Designing a minibinder against a viral histone-like protein

Let us begin with a phenylalanine. It sits on a strand of our target, a viral histone-like protein, and both helices of the starting binder lean against its ring. That binder has 67 residues, with a long, acidic loop joining the helices.

Here is the target: MKYKLVQKANPQDKSKKWYANAVNAGTVSQRAVAKNIAEKSSLTVGDIANVIENLLEEMPKELIEGKSVKLGDFGTFRLSLSSEGVGNEKDFNATKIKGAKVIFTPGVALKKALSDIKYERE

And here is the starting design: SSEEREELEELKDEALSRLVPILAEVMEENEEEEEDEDEYEVSEETFRTLAALAAAPILASEALASS

Co-folded model of the target and the binder:
Amino acid sequence: MKYKLVQKANPQDKSKKWYANAVNAGTVSQRAVAKNIAEKSSLTVGDIANVIENLLEEMPKELIEGKSVKLGDFGTFRLSLSSEGVGNEKDFNATKIKGAKVIFTPGVALKKALSDIKYERE
Amino acid sequence: SSEEREELEELKDEALSRLVPILAEVMEENEEEEEDEDEYEVSEETFRTLAALAAAPILASEALASS
């Protein structure tokens, strides 16, 4: 992973320290992911892309039902609600719910990969 | 065959290497707003990318194991 240095000043004593920030290497499309993976397997790009499309269609249906979706050792997805608060329980109604947010919990394989990161200065 | 299993391990490593920078950015964004937790809010686009990256090698693994 590439990183860059950013200097931040402490407002109290005006000392400056250097910190590392991740360098965004770009964005990878779903189709590009399928192509790269297909090149390393006996599956075609079309097969992988089709399965991915169906998975991405089905996962929201399970999440909306309040279920968690676990993808092996990579991680788990669930919804969390965002709402306005009320001072009295009887004043709460569904219109106070602003929406749902997707929450990701990394699995053991992903956590291990994070701990094994090799950093390279930009 | 042993070649197919080696290729599958490379697929898993490839998926992990692409997932790491995405998660690192998510962790950095969450850390700036709140204290670190073992759960991270992700955008819809990030959810779709993470899910696709995580699912593809798992599905390839299942296909290989059944052949």
């Amino acid at each position: 992973m590439k990183y860059k240095l950013v200097q931040k000043a402490n407002p109290q004593d005006k000392s400056k320290k250097w910190y590392a920030n991740a360098v965004n290497a770009g964005t990878v499309s779903q189709r590009a992911v399928a192509k790269n993976i297909a090149e390393k397997s006996s599956l075609t790009v079309g097969d992988i892309a089709n399965v991915i499309e169906n998975l991405l269609e089905e996962m929201p249906k399970e999440l909306i039902e309040g279920k968690s979706v676990k993808l092996g050792d990579f991680g788990t997805f669930r919804l969390s609600l965002s709402s306005e608060g009320v001072g009295n329980e009887k004043d709460f109604n569904a219109t106070k719910i602003k929406g749902a947010k997707v929450i990701f919990t990394p699995g053991v394989a992903l956590k291990k990969a994070l701990s094994d990161i090799k950093y390279e200065r930009e | 065959s042993s070649e197919e299993r080696e290729e599958l391990e490379e697929l898993k490593d490839e998926a992990l290497s692409r997932l790491v920078p995405i998660l690192a950015e998510v962790m950095e964004e969450n850390e700036e707003e709140e204290e670190d937790e073992d759960e991270y809010e992700v955008s819809e686009e990030t959810f779709r990318t993470l899910a696709a990256l995580a699912a593809a090698p798992i599905l390839a693994s299942e296909a290989l194991a059944s052949s």

The phenylalanine is the target's F74. Every structure here is a model, and every statement about binding is a prediction drawn from a modelled interface, never a measurement. We compare each variant with the incumbent, the best design so far, on which it is built. Edits always refer to the binder.

We start in the second helix with E45M, which is expected to reduce affinity. The glutamate has no lasting contact with the target, yet with methionine the binder cannot be placed reliably. The contacts do not explain this, and we keep the starting design.

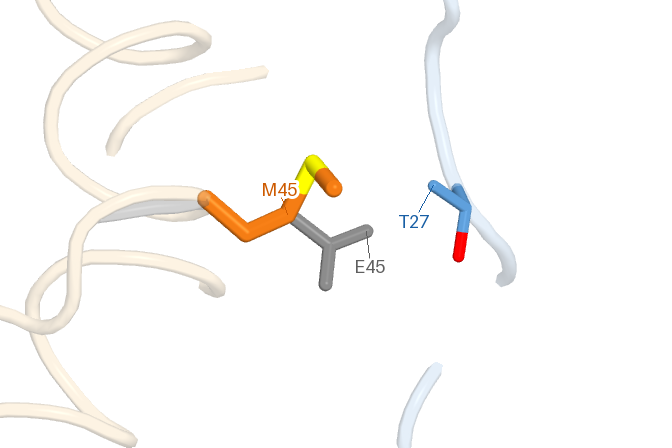
E45M near target T27, with the old side chain in gray, the new one in orange and target residues in blue. Here and below, any dashes link polar atoms that lie close in one sampled model; the discussion ignores those that don't recur across predictions.

A24L, in the first helix, should leave affinity about where it is. Alanine touches the target's M1, and leucine extends to L114 as well, while binder A52 picks up target Q30. The added contact brings no clear return, so the incumbent stays.

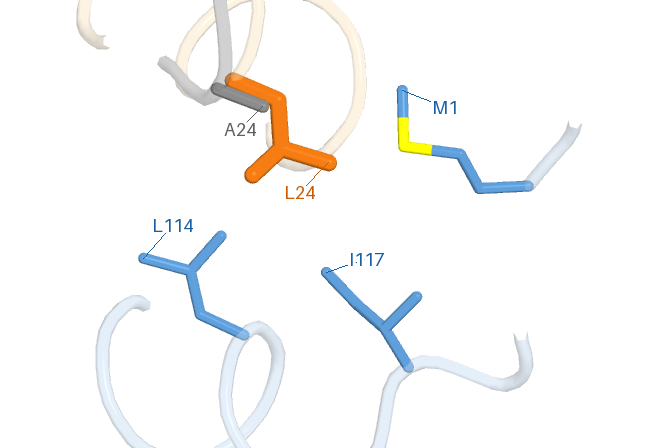
A24L with target M1, L114 and I117.

Next door, L23M is expected to enhance affinity. Leucine and methionine meet the same hydrophobic target residues, F104, P106, L110 and L114. With the partners unchanged, we can only infer that the unbranched, more flexible methionine fits among them more comfortably. This variant becomes the incumbent.

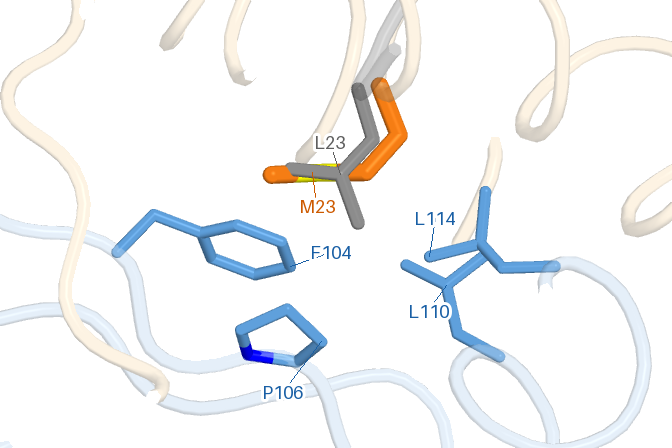
L23M among target F104, P106, L110 and L114.

For E28S, the prediction is essentially unchanged affinity. This first-helix glutamate hydrogen-bonds to the target's N21 and the backbone of A22. Serine gives up those bonds, and a salt bridge from binder E14 to target K40 also disappears. Such polar contacts may be worth little when water can replace them. We keep E28.

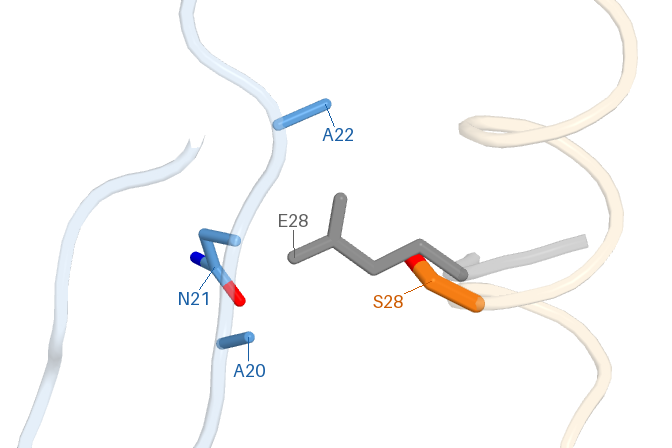
E28S beside target A20, N21 and A22.

L50P is expected to reduce affinity sharply. The leucine, in the second helix, rests against the target's F77 and F104, and with proline no dependable binding arrangement emerges. Proline shortens the side chain and cannot donate a helical backbone hydrogen bond, so it probably damages both the contact and its support. We discard it.

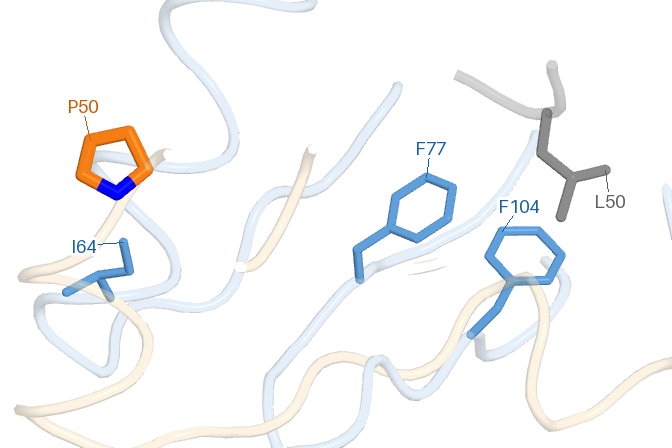
L50P with target I64, F77 and F104, the variant overlaid on the earlier design's pose.

Now take R18S together with Y40V: a large reduction in affinity is expected. R18, in the first helix, only grazes the target's V28 and N36. Y40, in the loop, lies against target P106 and makes a backbone hydrogen bond with F104. The variant's placement is uncertain. Losing the aromatic ring against proline seems the likelier cause, but the edits are not separated, and neither is kept.

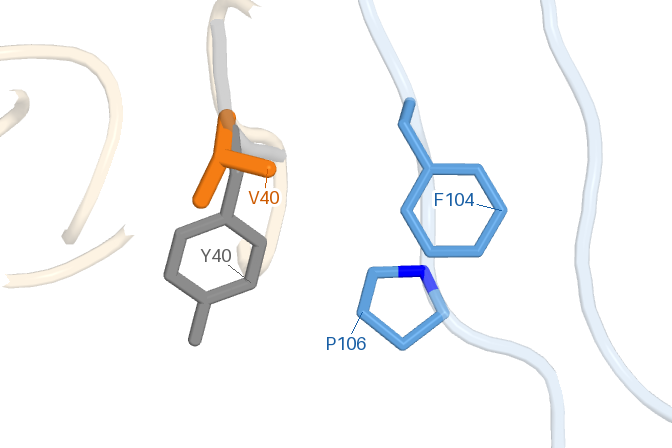
Y40V beside target F104 and P106.

With E28R we expect no real change in affinity. Arginine stays against the target's N21 and hydrogen-bonds to the backbone of A20, replacing the glutamate's bonds. An acidic, a small polar and a basic residue now fare alike here, suggesting that this position contributes little. The incumbent stands.

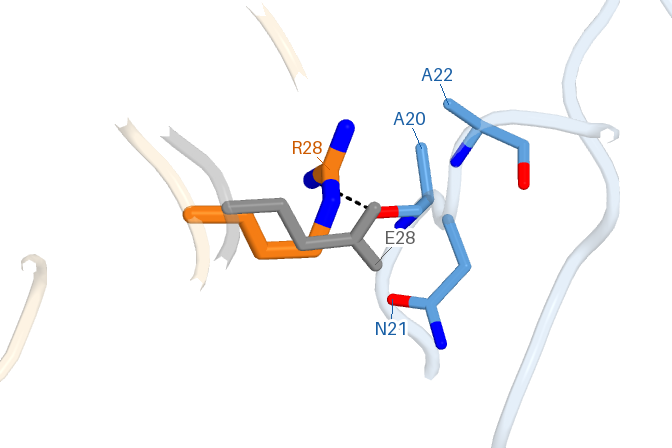
E28R beside target A20, N21 and A22.

A15S and V20T, both in the first helix, are together expected to reduce affinity. Serine still meets the target's F74, as alanine does. Threonine keeps the valine's contacts with target L114 and I117 but loses A113. Each edit puts a hydroxyl against a nonpolar surface, which plausibly costs hydration without supplying a partner. We pass over the pair.

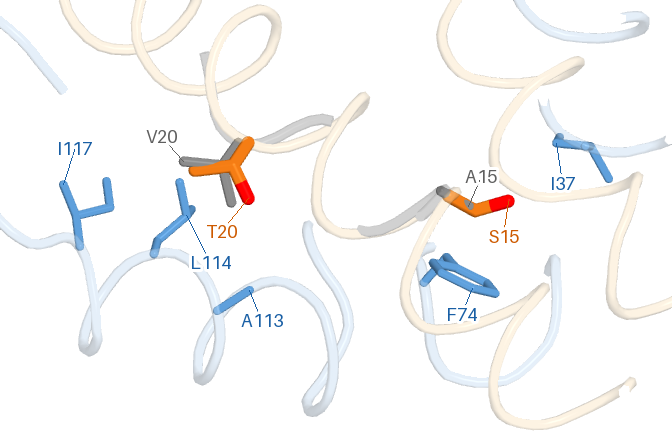
V20T and A15S with target I37, F74, A113, L114 and I117.

Combining R48E with L53D is also expected to reduce affinity. In the incumbent's second helix, R48 lies along the target's L56 and L53 meets V33; for the variant, the model offers no trustworthy pose. Carboxylates are poor partners for those hydrocarbon side chains, though either edit could be responsible. Both are dropped.

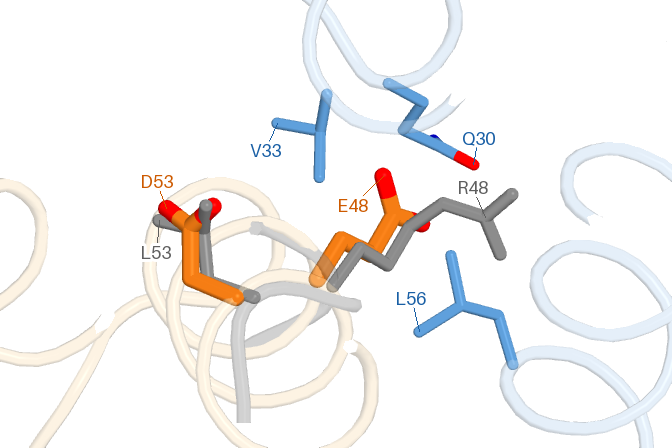
R48E and L53D with target Q30, V33 and L56.

The pair A55L and S66A is expected to enhance affinity. Alanine at position 55, in the second helix, hardly reaches the target's L55 and L71, whereas leucine settles against both. Position 66 makes no persistent contact in either form. Filling a hydrophobic gap is the natural reading, although alanine near the helix end could help too. Both edits enter the incumbent.

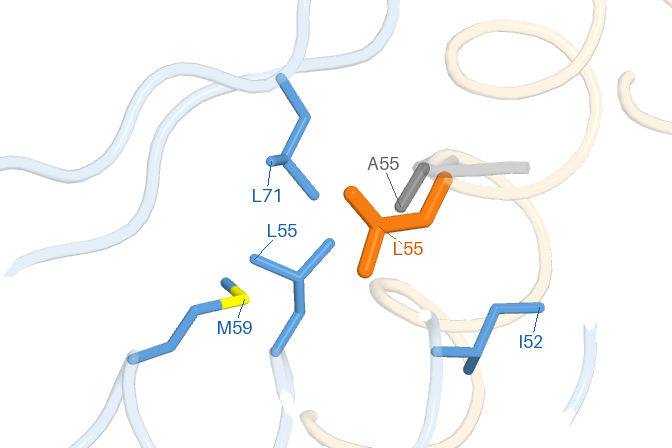
A55L with target I52, L55, M59 and L71.

Next come L16M, D38G and L55A, which together are expected to reduce affinity. In the first helix, methionine keeps the leucine's target partners, F74, A109, L110 and A113. In the loop, glycine forfeits the salt bridge to target K111. Returning to alanine at 55 gives up L71 and most of the contact with target L55, and binder F47 loses target P60. Reopening that gap could explain the result, but so far any of the edits might. We keep none.

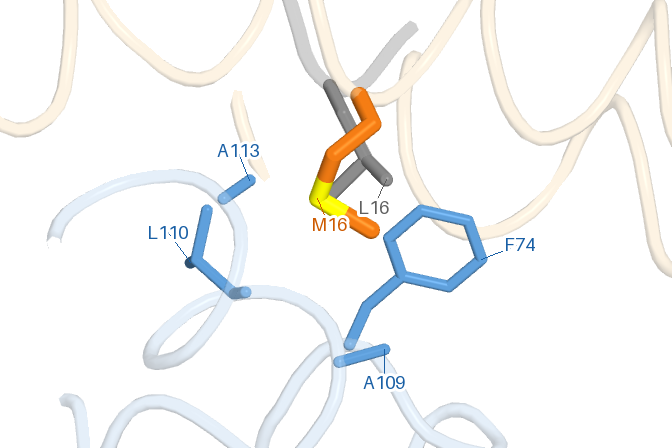
L16M with target F74, A109, L110 and A113.

Affinity is expected to fall steeply with E7Q, L53Y and L59F. Position 7, in the first helix, loses only a glancing contact with the target's K40. In the second helix, tyrosine adds target V28 to V33, and phenylalanine retains V51 and L55. Elsewhere, binder F47 loses target P60 and binder I58 loses F74. Perhaps the larger rings push the helix out of its seat. The incumbent is unchanged.

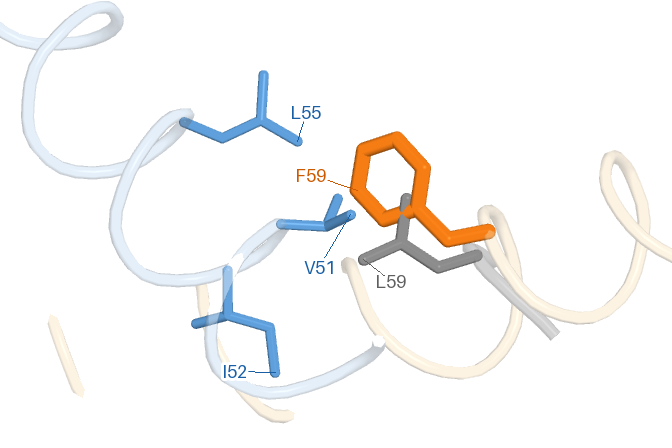
L59F with target V51, I52 and L55.

L11Q, on its own, is expected to reduce affinity. This first-helix leucine touches the target's I37 and K40, and glutamine keeps only K40. Binder I58 also loses F74. New contacts appear, including a salt bridge from binder K12 to target D73, but apparently do not compensate for putting an amide on a hydrophobic patch. Leucine stays.

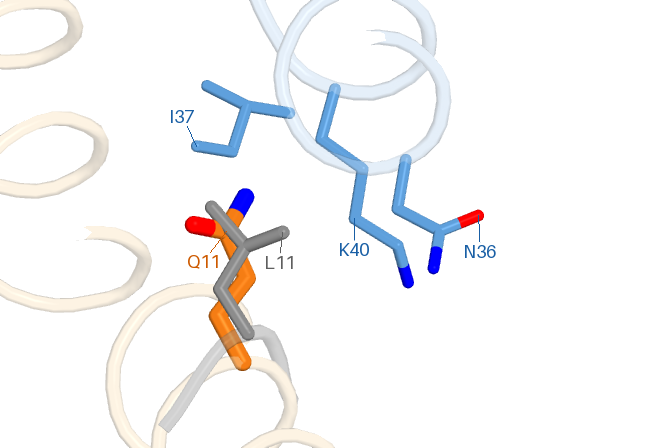
L11Q with target N36, I37 and K40.

For L16R with F47Y, we expect greatly reduced affinity. Arginine forms a salt bridge with the target's D73 and retains F74 and A109, but leaves L110 and A113. In the second helix, F47 sits among target M59, P60, L63, F77 and V102; tyrosine loses P60 and L63. Binder I58 again loses F74, while L19 gains target L110. Both edits bring polar groups into greasy surroundings, a plausible cost that we cannot divide between them. We reject the pair.

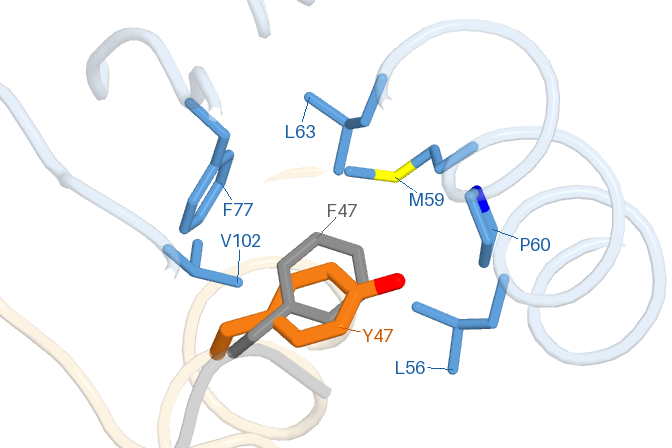
F47Y among target L56, M59, P60, L63, F77 and V102.

D38G alone is expected to make little difference to affinity. The salt bridge to the target's K111 goes, and glycine merely brushes F104, T105 and P106. That bridge therefore looks dispensable, which shifts suspicion for the earlier three-edit loss toward L55A or L16M. The incumbent retains D38.

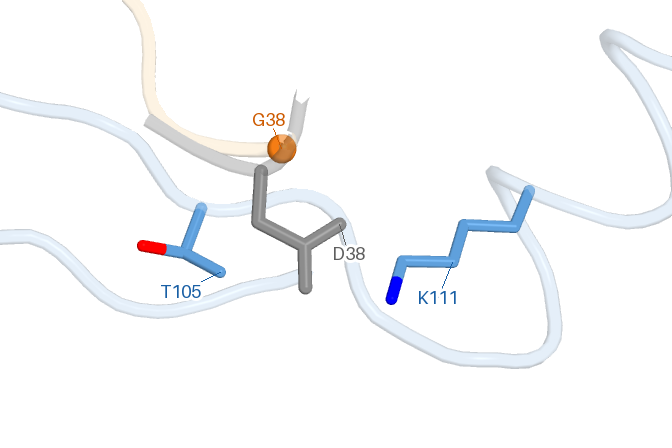
D38G with target T105 and K111.

Together, L16M, E41V and P57V are expected to enhance affinity. Methionine now touches only the target's F74. In the loop, valine trades the salt bridge with target K101 for nonpolar contact with K101 and I103. At 57, valine meets F74 as proline does, and may let the second helix form more regularly. The binder also shifts: L11 moves from target I37 to V45 and I48, V20 loses target L114, A24 loses M1, and binder L55 gains Q30. No single edit can take the credit, and we carry all three forward.

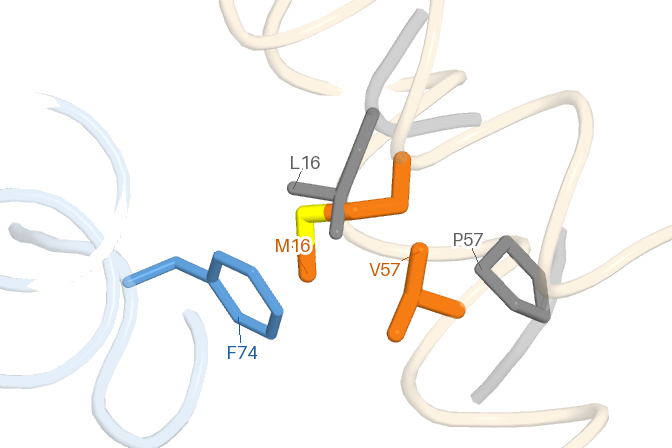
L16M and P57V around target F74, with the old binder overlaid on the new pose.

On this incumbent we revisit A24L, and it is expected to enhance affinity. Alanine here scarcely reaches the target's L114, while leucine engages both L114 and I117. Earlier, the same edit met M1 and L114 to no clear effect. The shifted pose presumably offers it a better hydrophobic site, a reminder that an edit's value depends on its background. We adopt it.

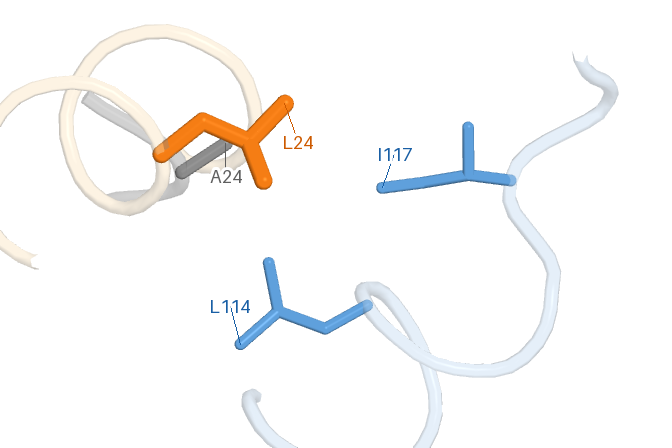
A24L with target L114 and I117.

E45S with E62A, both in the second helix, is expected to reduce affinity. Position 45 has no stable contact before or after. E62 lies against the target's K35, whereas alanine only skims A34 and A38. Binder L8 gains target V45 and binder A51 gains F77, without rescuing the variant. Losing an acid beside a lysine may matter, but so may E45, whose earlier replacement also fared poorly. We keep both glutamates.

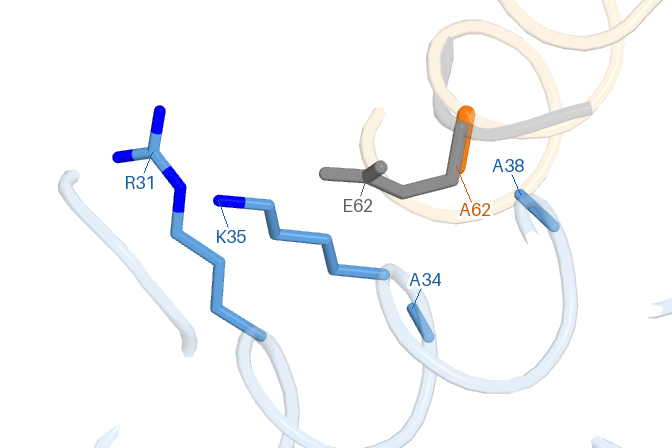
E62A with target R31, A34, K35 and A38.

That leaves the A24L variant as the overall best, carrying L16M, L23M, A24L, E41V, A55L, P57V and S66A. Its interface is modelled with confidence, and its expected affinity is far above that of the starting design.

Here is its sequence: SSEEREELEELKDEAMSRLVPIMLEVMEENEEEEEDEDEYVVSEETFRTLAALALAVILASEALAAS

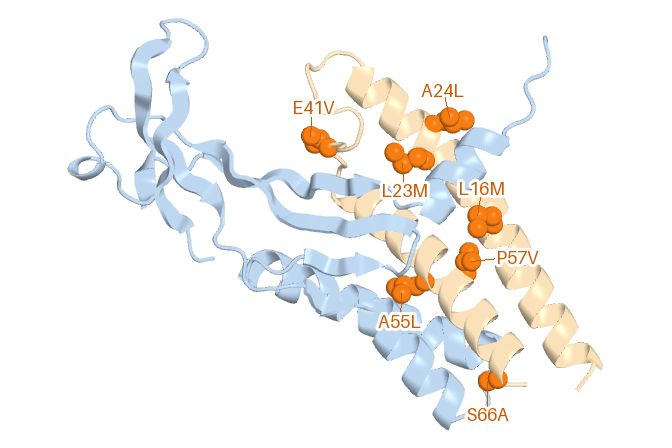
The whole final complex, with the target in pale blue, the binder in pale orange and the side chains that differ from the start as orange spheres.

So what does this target want? The predictions favor a broad hydrophobic face. On the binder's first helix, that means leucine at 11, nonpolar side chains at 16 and 19 against target F74, methionine at 23 among F104, P106, L110 and L114, and valine at 20 and, in this pose, leucine at 24 toward I117. On the second helix, they favor F47 and L50 against target F77, leucine at 55 against target L55 and L71, and aliphatic residues at 57 to 59, with 57 and 58 covering F74. Between the helices, the favored loop pairs its backbone at Y40 and V42 with target F104 and V102, and keeps the tyrosine against P106.

The predictions are largely indifferent to the polar contacts at binder positions 28 and 38, but favor keeping E45 and E62 for reasons that remain unclear. They argue against proline at 50 and, mostly from combined edits, against larger rings at 53 and 59 and against polar or charged groups on the hydrophobic face, even when a new salt bridge comes with them.